# Designing a nanobody against stage II sporulation protein R

The target is stage II sporulation protein R from Lachnospiraceae, or possibly one domain of it. The site spans several strands and adjoining loops, with hydrophobic, polar and charged residues close together.

Target sequence: MNKNWKKGIFFLLLFLAVMPMIHMYREQRMQKEIAEKILRFHVIANSDSREDQELKLKVRDAVGLYMKDQMKEVTNRKEAEETANANLKKIEKVAEDVIAKEGRSYTVNAFIGPVDFPLKTYGAYSFPAGTYEAVEVVIGEGAGKNWWCVMYPNMCFQGSMYEVIDEKAETSLQEVLTQEEYDSIIEDSDYKIQFKYLSFLNHYL

Starting nanobody (VHH): EVQLVESGGGLVQTGDSLRLSCAASGSNVSHSLMAWFRQAPGKQRELVARVSGSGNTYYADFAKVRFTISRDTAKQTVYLQMSSLRPEDTAVYYCAVVYFSDTYWGQGTQVTVSS

This is the structural model for those sequences.
Amino acid sequence: MNKNWKKGIFFLLLFLAVMPMIHMYREQRMQKEIAEKILRFHVIANSDSREDQELKLKVRDAVGLYMKDQMKEVTNRKEAEETANANLKKIEKVAEDVIAKEGRSYTVNAFIGPVDFPLKTYGAYSFPAGTYEAVEVVIGEGAGKNWWCVMYPNMCFQGSMYEVIDEKAETSLQEVLTQEEYDSIIEDSDYKIQFKYLSFLNHYL
Amino acid sequence: EVQLVESGGGLVQTGDSLRLSCAASGSNVSHSLMAWFRQAPGKQRELVARVSGSGNTYYADFAKVRFTISRDTAKQTVYLQMSSLRPEDTAVYYCAVVYFSDTYWGQGTQVTVSS
């Protein structure tokens, strides 16, 4: 075994170590770019009981509807954040009114700041895990399972199912995100990339 | 996975002060909501206080005056400073963190306040 053979093995091993790091860096950069353009929404239920989980969804709907109206003239995440921050007390009041109508007396604490979100899918769109600016709404003790959404552009508010995003929300995503960012979150883009790669490999097998 | 380890519990007398600590490990929780809960014998677990990643705090009514929650983000640690302790504060105190999809709980630390 000569010196050139050992150098070849070394560079192959280096390549295999570096490529995952480059991929991770690109995904983190993409997430940060998306996070600068959207405002997330996070609702934490009082408990895992069926009643508290249902109440969480009613609070989500009421707050989402209220903020949709407040954000009609908002054109970017910074304006959305300012609008949400100016409305934190109203968000608490809207939520507490819903809770009272449901025969409960939980308090609500609303605040805004950075929050770590898991990977979340809304219809055809998957938002990467990472840190986002978010409005957080904590119901009562906040010991229950969470709900995550996108407040700006508004994607938290659909008729009967939150798995389906209306055409206005889809248009807003396309206007808020670059094409590269938009393509990175849509399910079809990921599927076509994977299919193309698998087809290429099959050619050599 | 996030792991939480409480410490600082013990037996104290009425009127004493005590500082609880909860260290998080396994993941970065600097942007996570962290909280202290307590459970007295025969009672349901109840919130004592919570602090957000940005430093926003919330206290149960019984805790507003006598207890202070704080965090040291660099150490991934949340604290509960308890003052003017009373026998009714006797409970197991649990640390909790809301990390991504789930709430993670520590093992608890016993606080016993004698008359």

Structures and binding outcomes alike come from computation, not measurement. Numbering is sequential along each chain and follows no antibody scheme.

In the starting design, H31 of CDR1 rests on target P114, V115, D116 and T131. CDR2 covers target N109, F111 and V138, framework residues F37 and L47 meet target E141, and F100 of CDR3 lies on target D116, F117 and P118. Each candidate is made from the best design so far, the incumbent, and compared with it.

## 1. R50→N + F100→P

Judged against the incumbent, the R50→N + F100→P candidate's predicted hold on the target is far looser. Binder R50 normally lies against target V138 and hydrogen-bonds to the backbone of G140, while binder F100 bonds through its backbone to target N146. Asparagine may be too short and proline too restrictive, but no reliable pose emerges to show either.

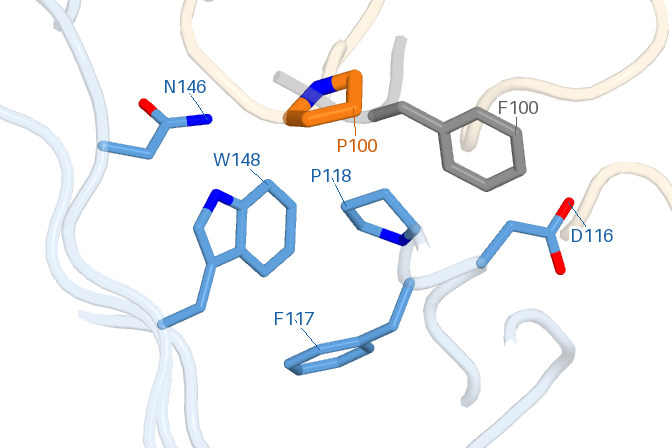
F100→P beside target D116, F117, P118 and N146, with the old side chain gray, the new one orange and target residues blue. Dashes in these pictures mark polar contacts in a single prediction; the description keeps to bonds found in a majority of the models.

## 2. Y58→F + F100→Y

Carrying Y58→F + F100→Y, the nanobody is predicted to be a stronger binder than the incumbent. Losing its hydroxyl costs binder position 58 a hydrogen bond to target T107, though the ring stays on N109. Binder Y100 touches the same residues as F100. These contacts do not explain the gain. Both swaps carry forward.

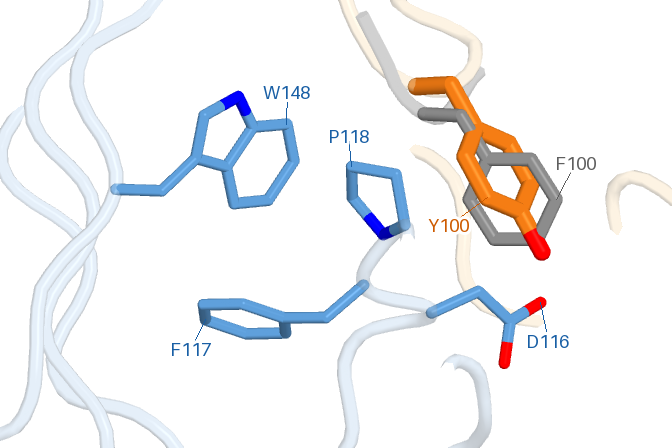
F100→Y beside target D116, F117, P118 and W148.

## 3. Y100→D + D102→T

The computed outcome of Y100→D + D102→T is a greatly destabilized complex. The swaps remove the ring lying on target D116 to P118 and the binder's salt bridge from D102 to target K145. An aspartate near target D116 may also be repelled, though the candidate cannot be placed with confidence.

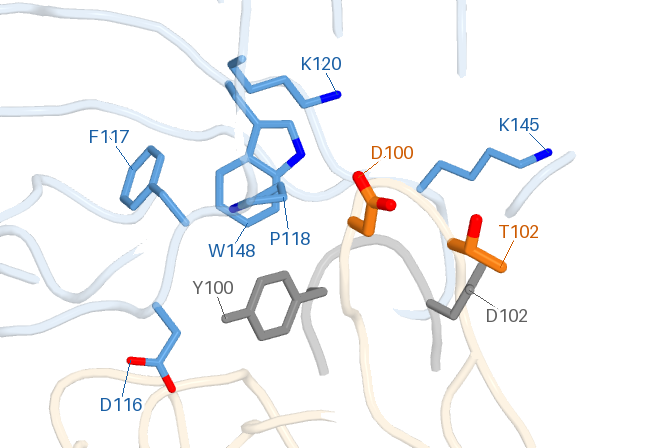
Y100→D + D102→T near target D116, F117, P118 and K145.

## 4. N28→V + Y100→Q

For N28→V + Y100→Q, the predicted call is far worse, with no dependable pose. Binder N28 only grazes target D116 in the incumbent, whereas Y100 lies across that residue and its neighbors. Trading the ring for a flexible polar chain seems the likelier cause, but neither swap is tested alone.

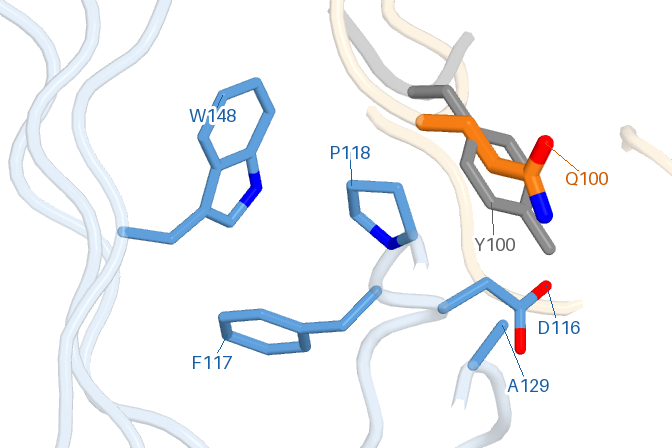
Y100→Q near target D116, F117, P118 and W148.

## 5. F58→Q + V98→S

Against the target, F58→Q + V98→S is expected to make a far worse binder. In the incumbent, F58 rests on target N109, and V98 just reaches target I44, G142 and N146. Both replacements are polar and may weaken nonpolar packing, but the new pose is too uncertain to tell.

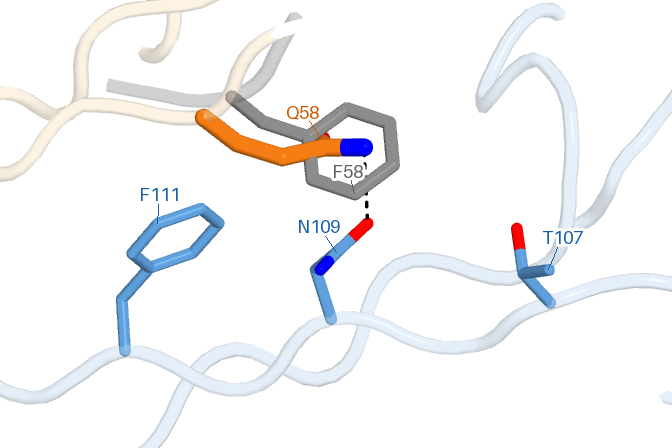
F58→Q beside target T107, N109 and F111.

## 6. S52→T + F58→Y

Compared with the incumbent, the S52→T + F58→Y candidate has a much looser modelled hold and no trustworthy pose. Binder S52 sits against target F111, where threonine's extra methyl may not fit. Since the starting design accommodates Y58, suspicion falls mainly on T52, without proof.

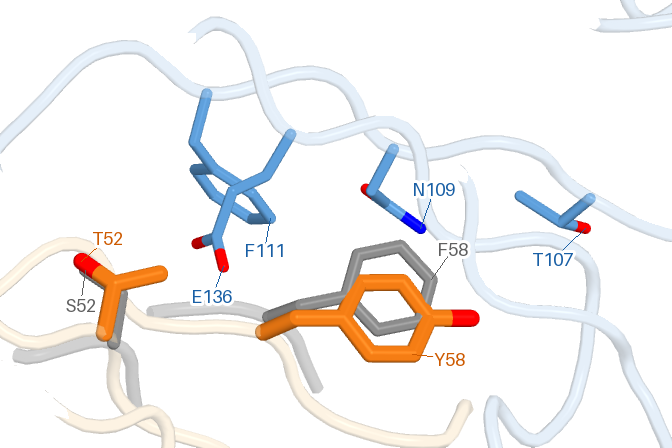
S52→T + F58→Y near target T107, N109, F111 and E136.

## 7. S101→V

With S101→V, the nanobody is predicted to be a weaker binder than the incumbent. Binder S101 lightly brushes target K145, N146 and W148, and valine settles against W148. That added packing does not account for the decline. A branched, nonpolar side chain may suit this part of CDR3 poorly.

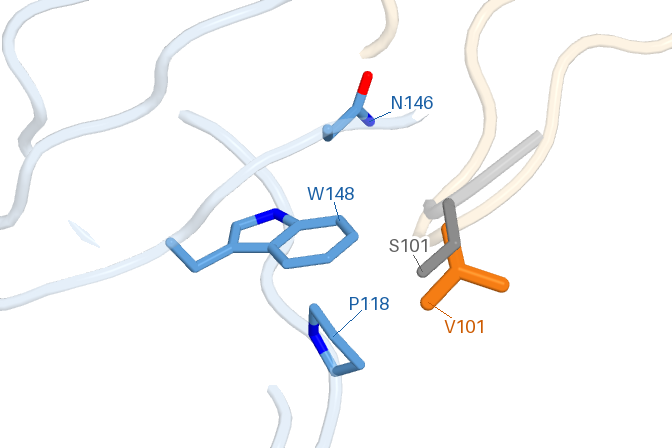
S101→V beside target P118, N146 and W148.

## 8. R50→T

The modelled outcome of R50→T is a severely destabilized complex, with no convincing placement. This lone swap shows that the binder's arginine matters in itself. Threonine presumably lacks the length to lie along target V138 and still hydrogen-bond to the backbone of G140.

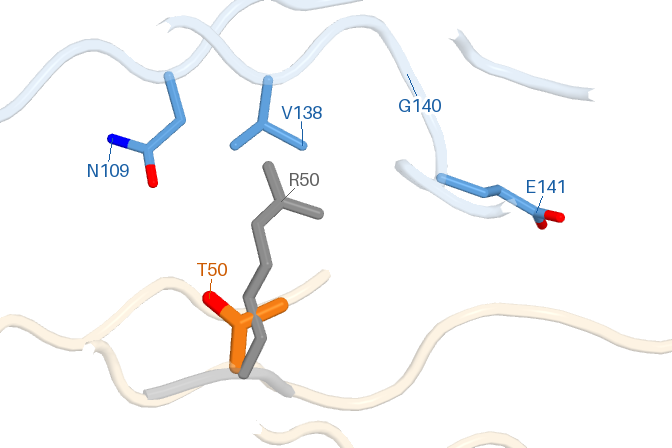
R50→T, laid onto the earlier design's pose, near target N109, V138, G140 and E141.

## 9. R50→H + V98→Y

For R50→H + V98→Y, the computed call is far worse, and the pose is unresolved. Histidine probably cannot match arginine's reach to target G140, and tyrosine may crowd the space near target I44. Their effects cannot be separated, but every candidate lacking binder R50 fares badly.

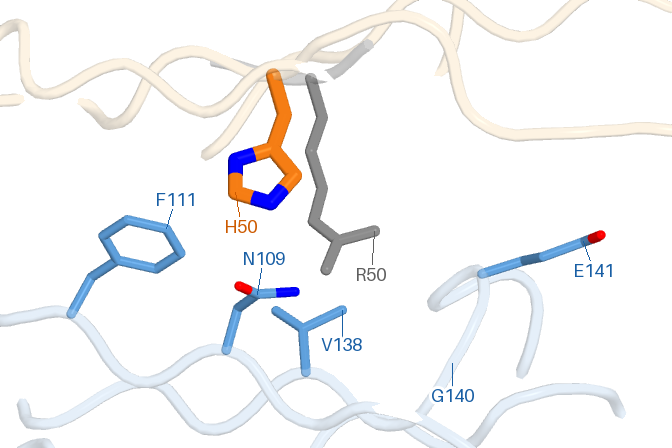
R50→H near target F111, V138, G140 and E141.

## 10. S101→E

Against the target, S101→E makes for a better predicted binder. Where serine makes only glancing contact, binder E101 packs against target P118 and W148 and forms a salt bridge with K120. Valine also reaches W148 yet does worse, so the charge pairing is a plausible source of the gain. E101 carries forward.

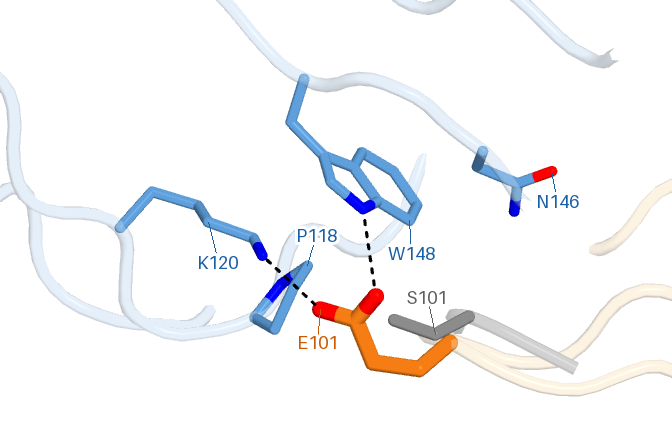
S101→E beside target P118, K120, N146 and W148.

## 11. V98→P + Y100→G

Judged against the incumbent, the V98→P + Y100→G candidate's predicted hold is firmer. Binder P98 packs against target I44, which valine hardly reaches. G100 gives up the ring's contacts, but its backbone hydrogen-bonds to target W148 as well as N146.

Elsewhere, the backbones of binder S30 and H31 bond to target D116, replacing an earlier H31 hydrogen bond. Binder F37 gains target A143, and binder E101 leaves target P118. A rigid proline and a flexible glycine may together let the loops seat more closely. Both swaps carry forward.

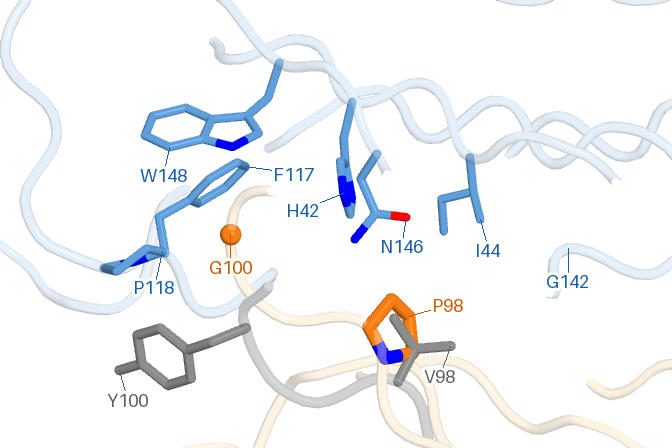
V98→P + Y100→G near target I44, F117, P118, N146 and W148.

## 12. G100→Y

Carrying G100→Y, the nanobody is expected to be a far weaker binder than the incumbent. The ring returns to target D116, F117 and P118, and binder H31 gains hydrogen bonds to target D116 and T131. However, target D116 loses its bonds to the CDR1 backbone and its packing with binder Y99, and the bond to target W148 disappears. With P98 present, glycine itself matters, probably because it leaves room for these contacts.

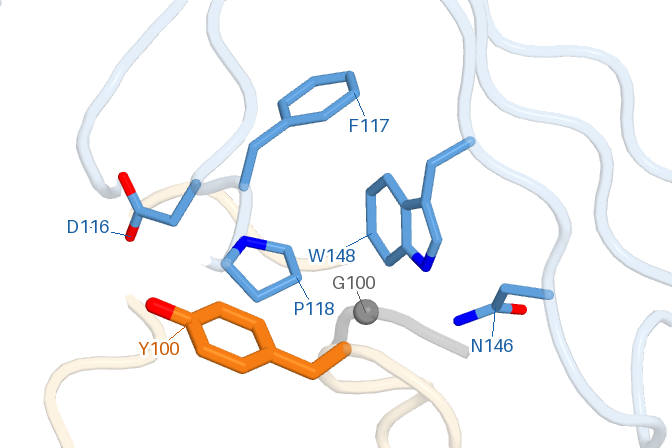
G100→Y beside target D116, F117, P118, N146 and W148.

## 13. L33→A

The predicted outcome of L33→A is a much less stable complex. Binder L33 leans on target F111, whereas alanine merely skims E136. Binder R50 also shifts its hydrogen bonding from the backbone of target G140 to those of E141 and G142. Leucine's bulk appears necessary to cover the aromatic ring.

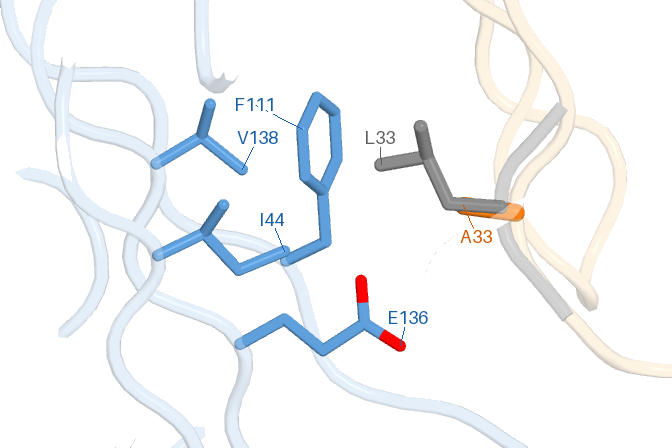
L33→A near target I44, F111, E136 and V138.

## 14. S32→Q

For S32→Q, the computed call is no real difference. Binder S32 scarcely meets target D116, while glutamine packs against it and bonds to its backbone. Binder H31 also gains a bond to D116, but G100 loses its bond to target W148. The changes may cancel, and the incumbent stays.

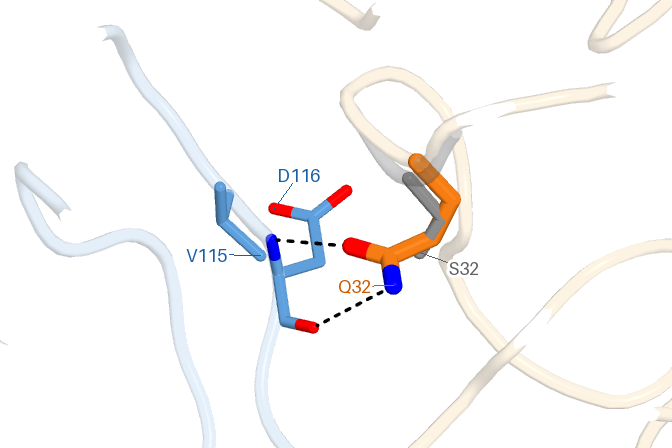
S32→Q beside target V115 and D116.

## 15. F58→W + G100→L

Against the target, F58→W + G100→L makes for a far worse binder in the prediction. Binder W58 covers target N109 and F111, where F58 by now only grazes N109, and binder L100 lies on target D116 to P118. Yet the binder's backbone bonds to target D116 and W148 vanish, as does F37's contact with target A143. The resemblance to G100→Y suggests that leucine is responsible, though tryptophan may contribute.

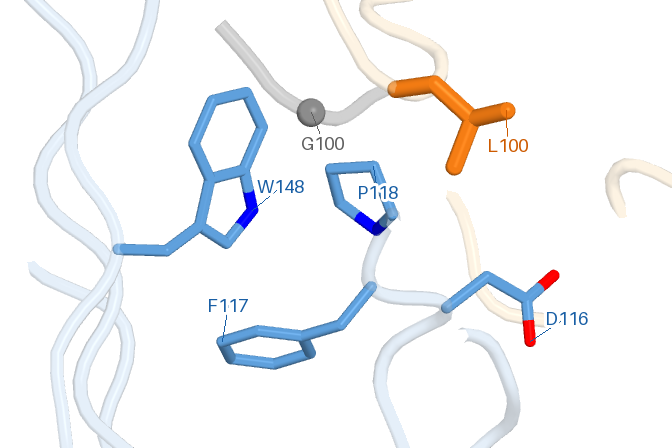
G100→L beside target D116, F117, P118 and W148.

## 16. G53→S + P98→F

Relative to the incumbent, the G53→S + P98→F candidate's modelled hold is looser. Binder S53 turns a faint contact with target P114 into a hydrogen bond to its backbone, and binder F98 reaches target G142 as well as I44. In CDR3, E101 gains a backbone bond to target N146, but G100, D102 and T103 lose bonds to target W148, N146 and G144, respectively. The larger ring may push the loop out of alignment.

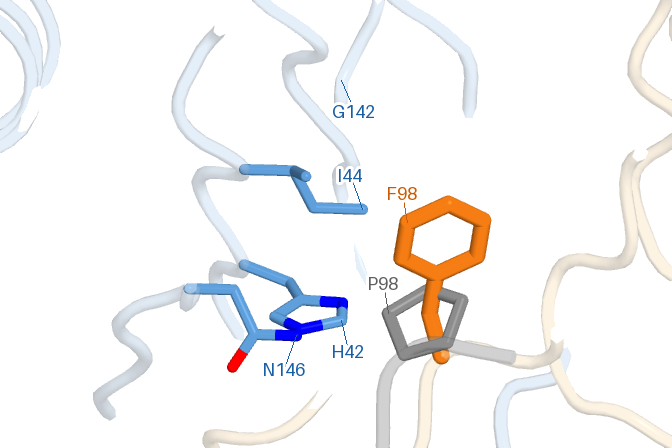
P98→F near target H42, I44, G142 and N146.

## 17. H31→Y + G100→L

With H31→Y + G100→L, the nanobody is predicted to be a far weaker binder than the incumbent. Binder Y31 lies on target P114, V115 and D116, but lacks histidine's contact with T131 and its backbone bond to D116. Binder L100 touches target P118 and forfeits the bond to W148. Binder Y99 also leaves target D116, and D102 loses its salt bridge to target K145. Either swap could contribute.

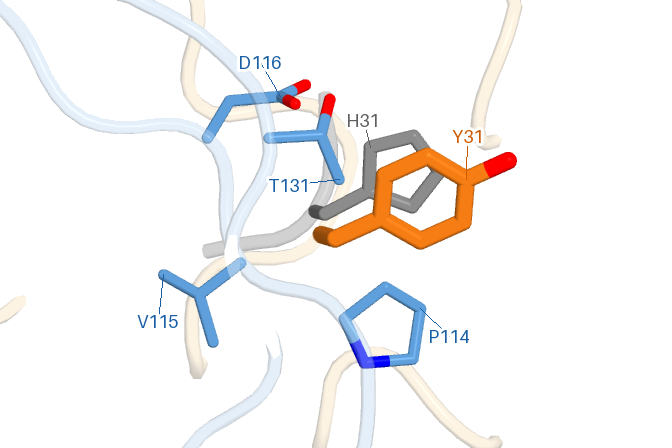
H31→Y beside target P114, V115, D116 and T131.

## The best design and what the target wants

Candidate 11 is the best overall. It differs from the start by Y58→F + V98→P + F100→G + S101→E and is predicted to bind far better, with a confidently modelled interface.

Final sequence: EVQLVESGGGLVQTGDSLRLSCAASGSNVSHSLMAWFRQAPGKQRELVARVSGSGNTFYADFAKVRFTISRDTAKQTVYLQMSSLRPEDTAVYYCAVPYGEDTYWGQGTQVTVSS

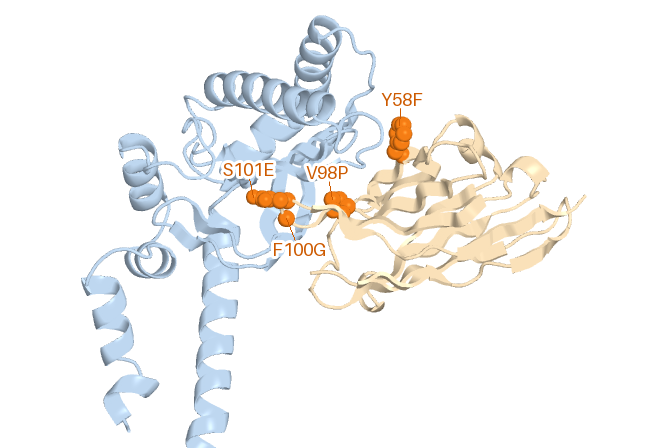
The whole final complex, with the target pale blue, the binder pale orange and side chains that differ from the start as orange spheres.

The predictions favor a CDR3 whose backbone hydrogen-bonds to target N146 and W148. In the best arrangement, binder P98 sits on target I44, binder Y99 covers target D116 to P118, and position 100 is glycine. Acidic side chains at binder 101 and 102 pair with target K120 and K145.

Elsewhere they favor arginine's reach at binder 50, for target V138 and G140, and leucine's hydrophobic bulk at 33, for target F111, probably with a small residue at 52. The backbones of binder S30 and H31 hold target D116, while framework F37 and L47 hold target E141.

The predictions argue against shortening binder R50 or L33, placing valine at 101, or putting a bulky residue at 100 once P98 is present. Extra side-chain packing is a poor trade here when it costs backbone hydrogen bonds.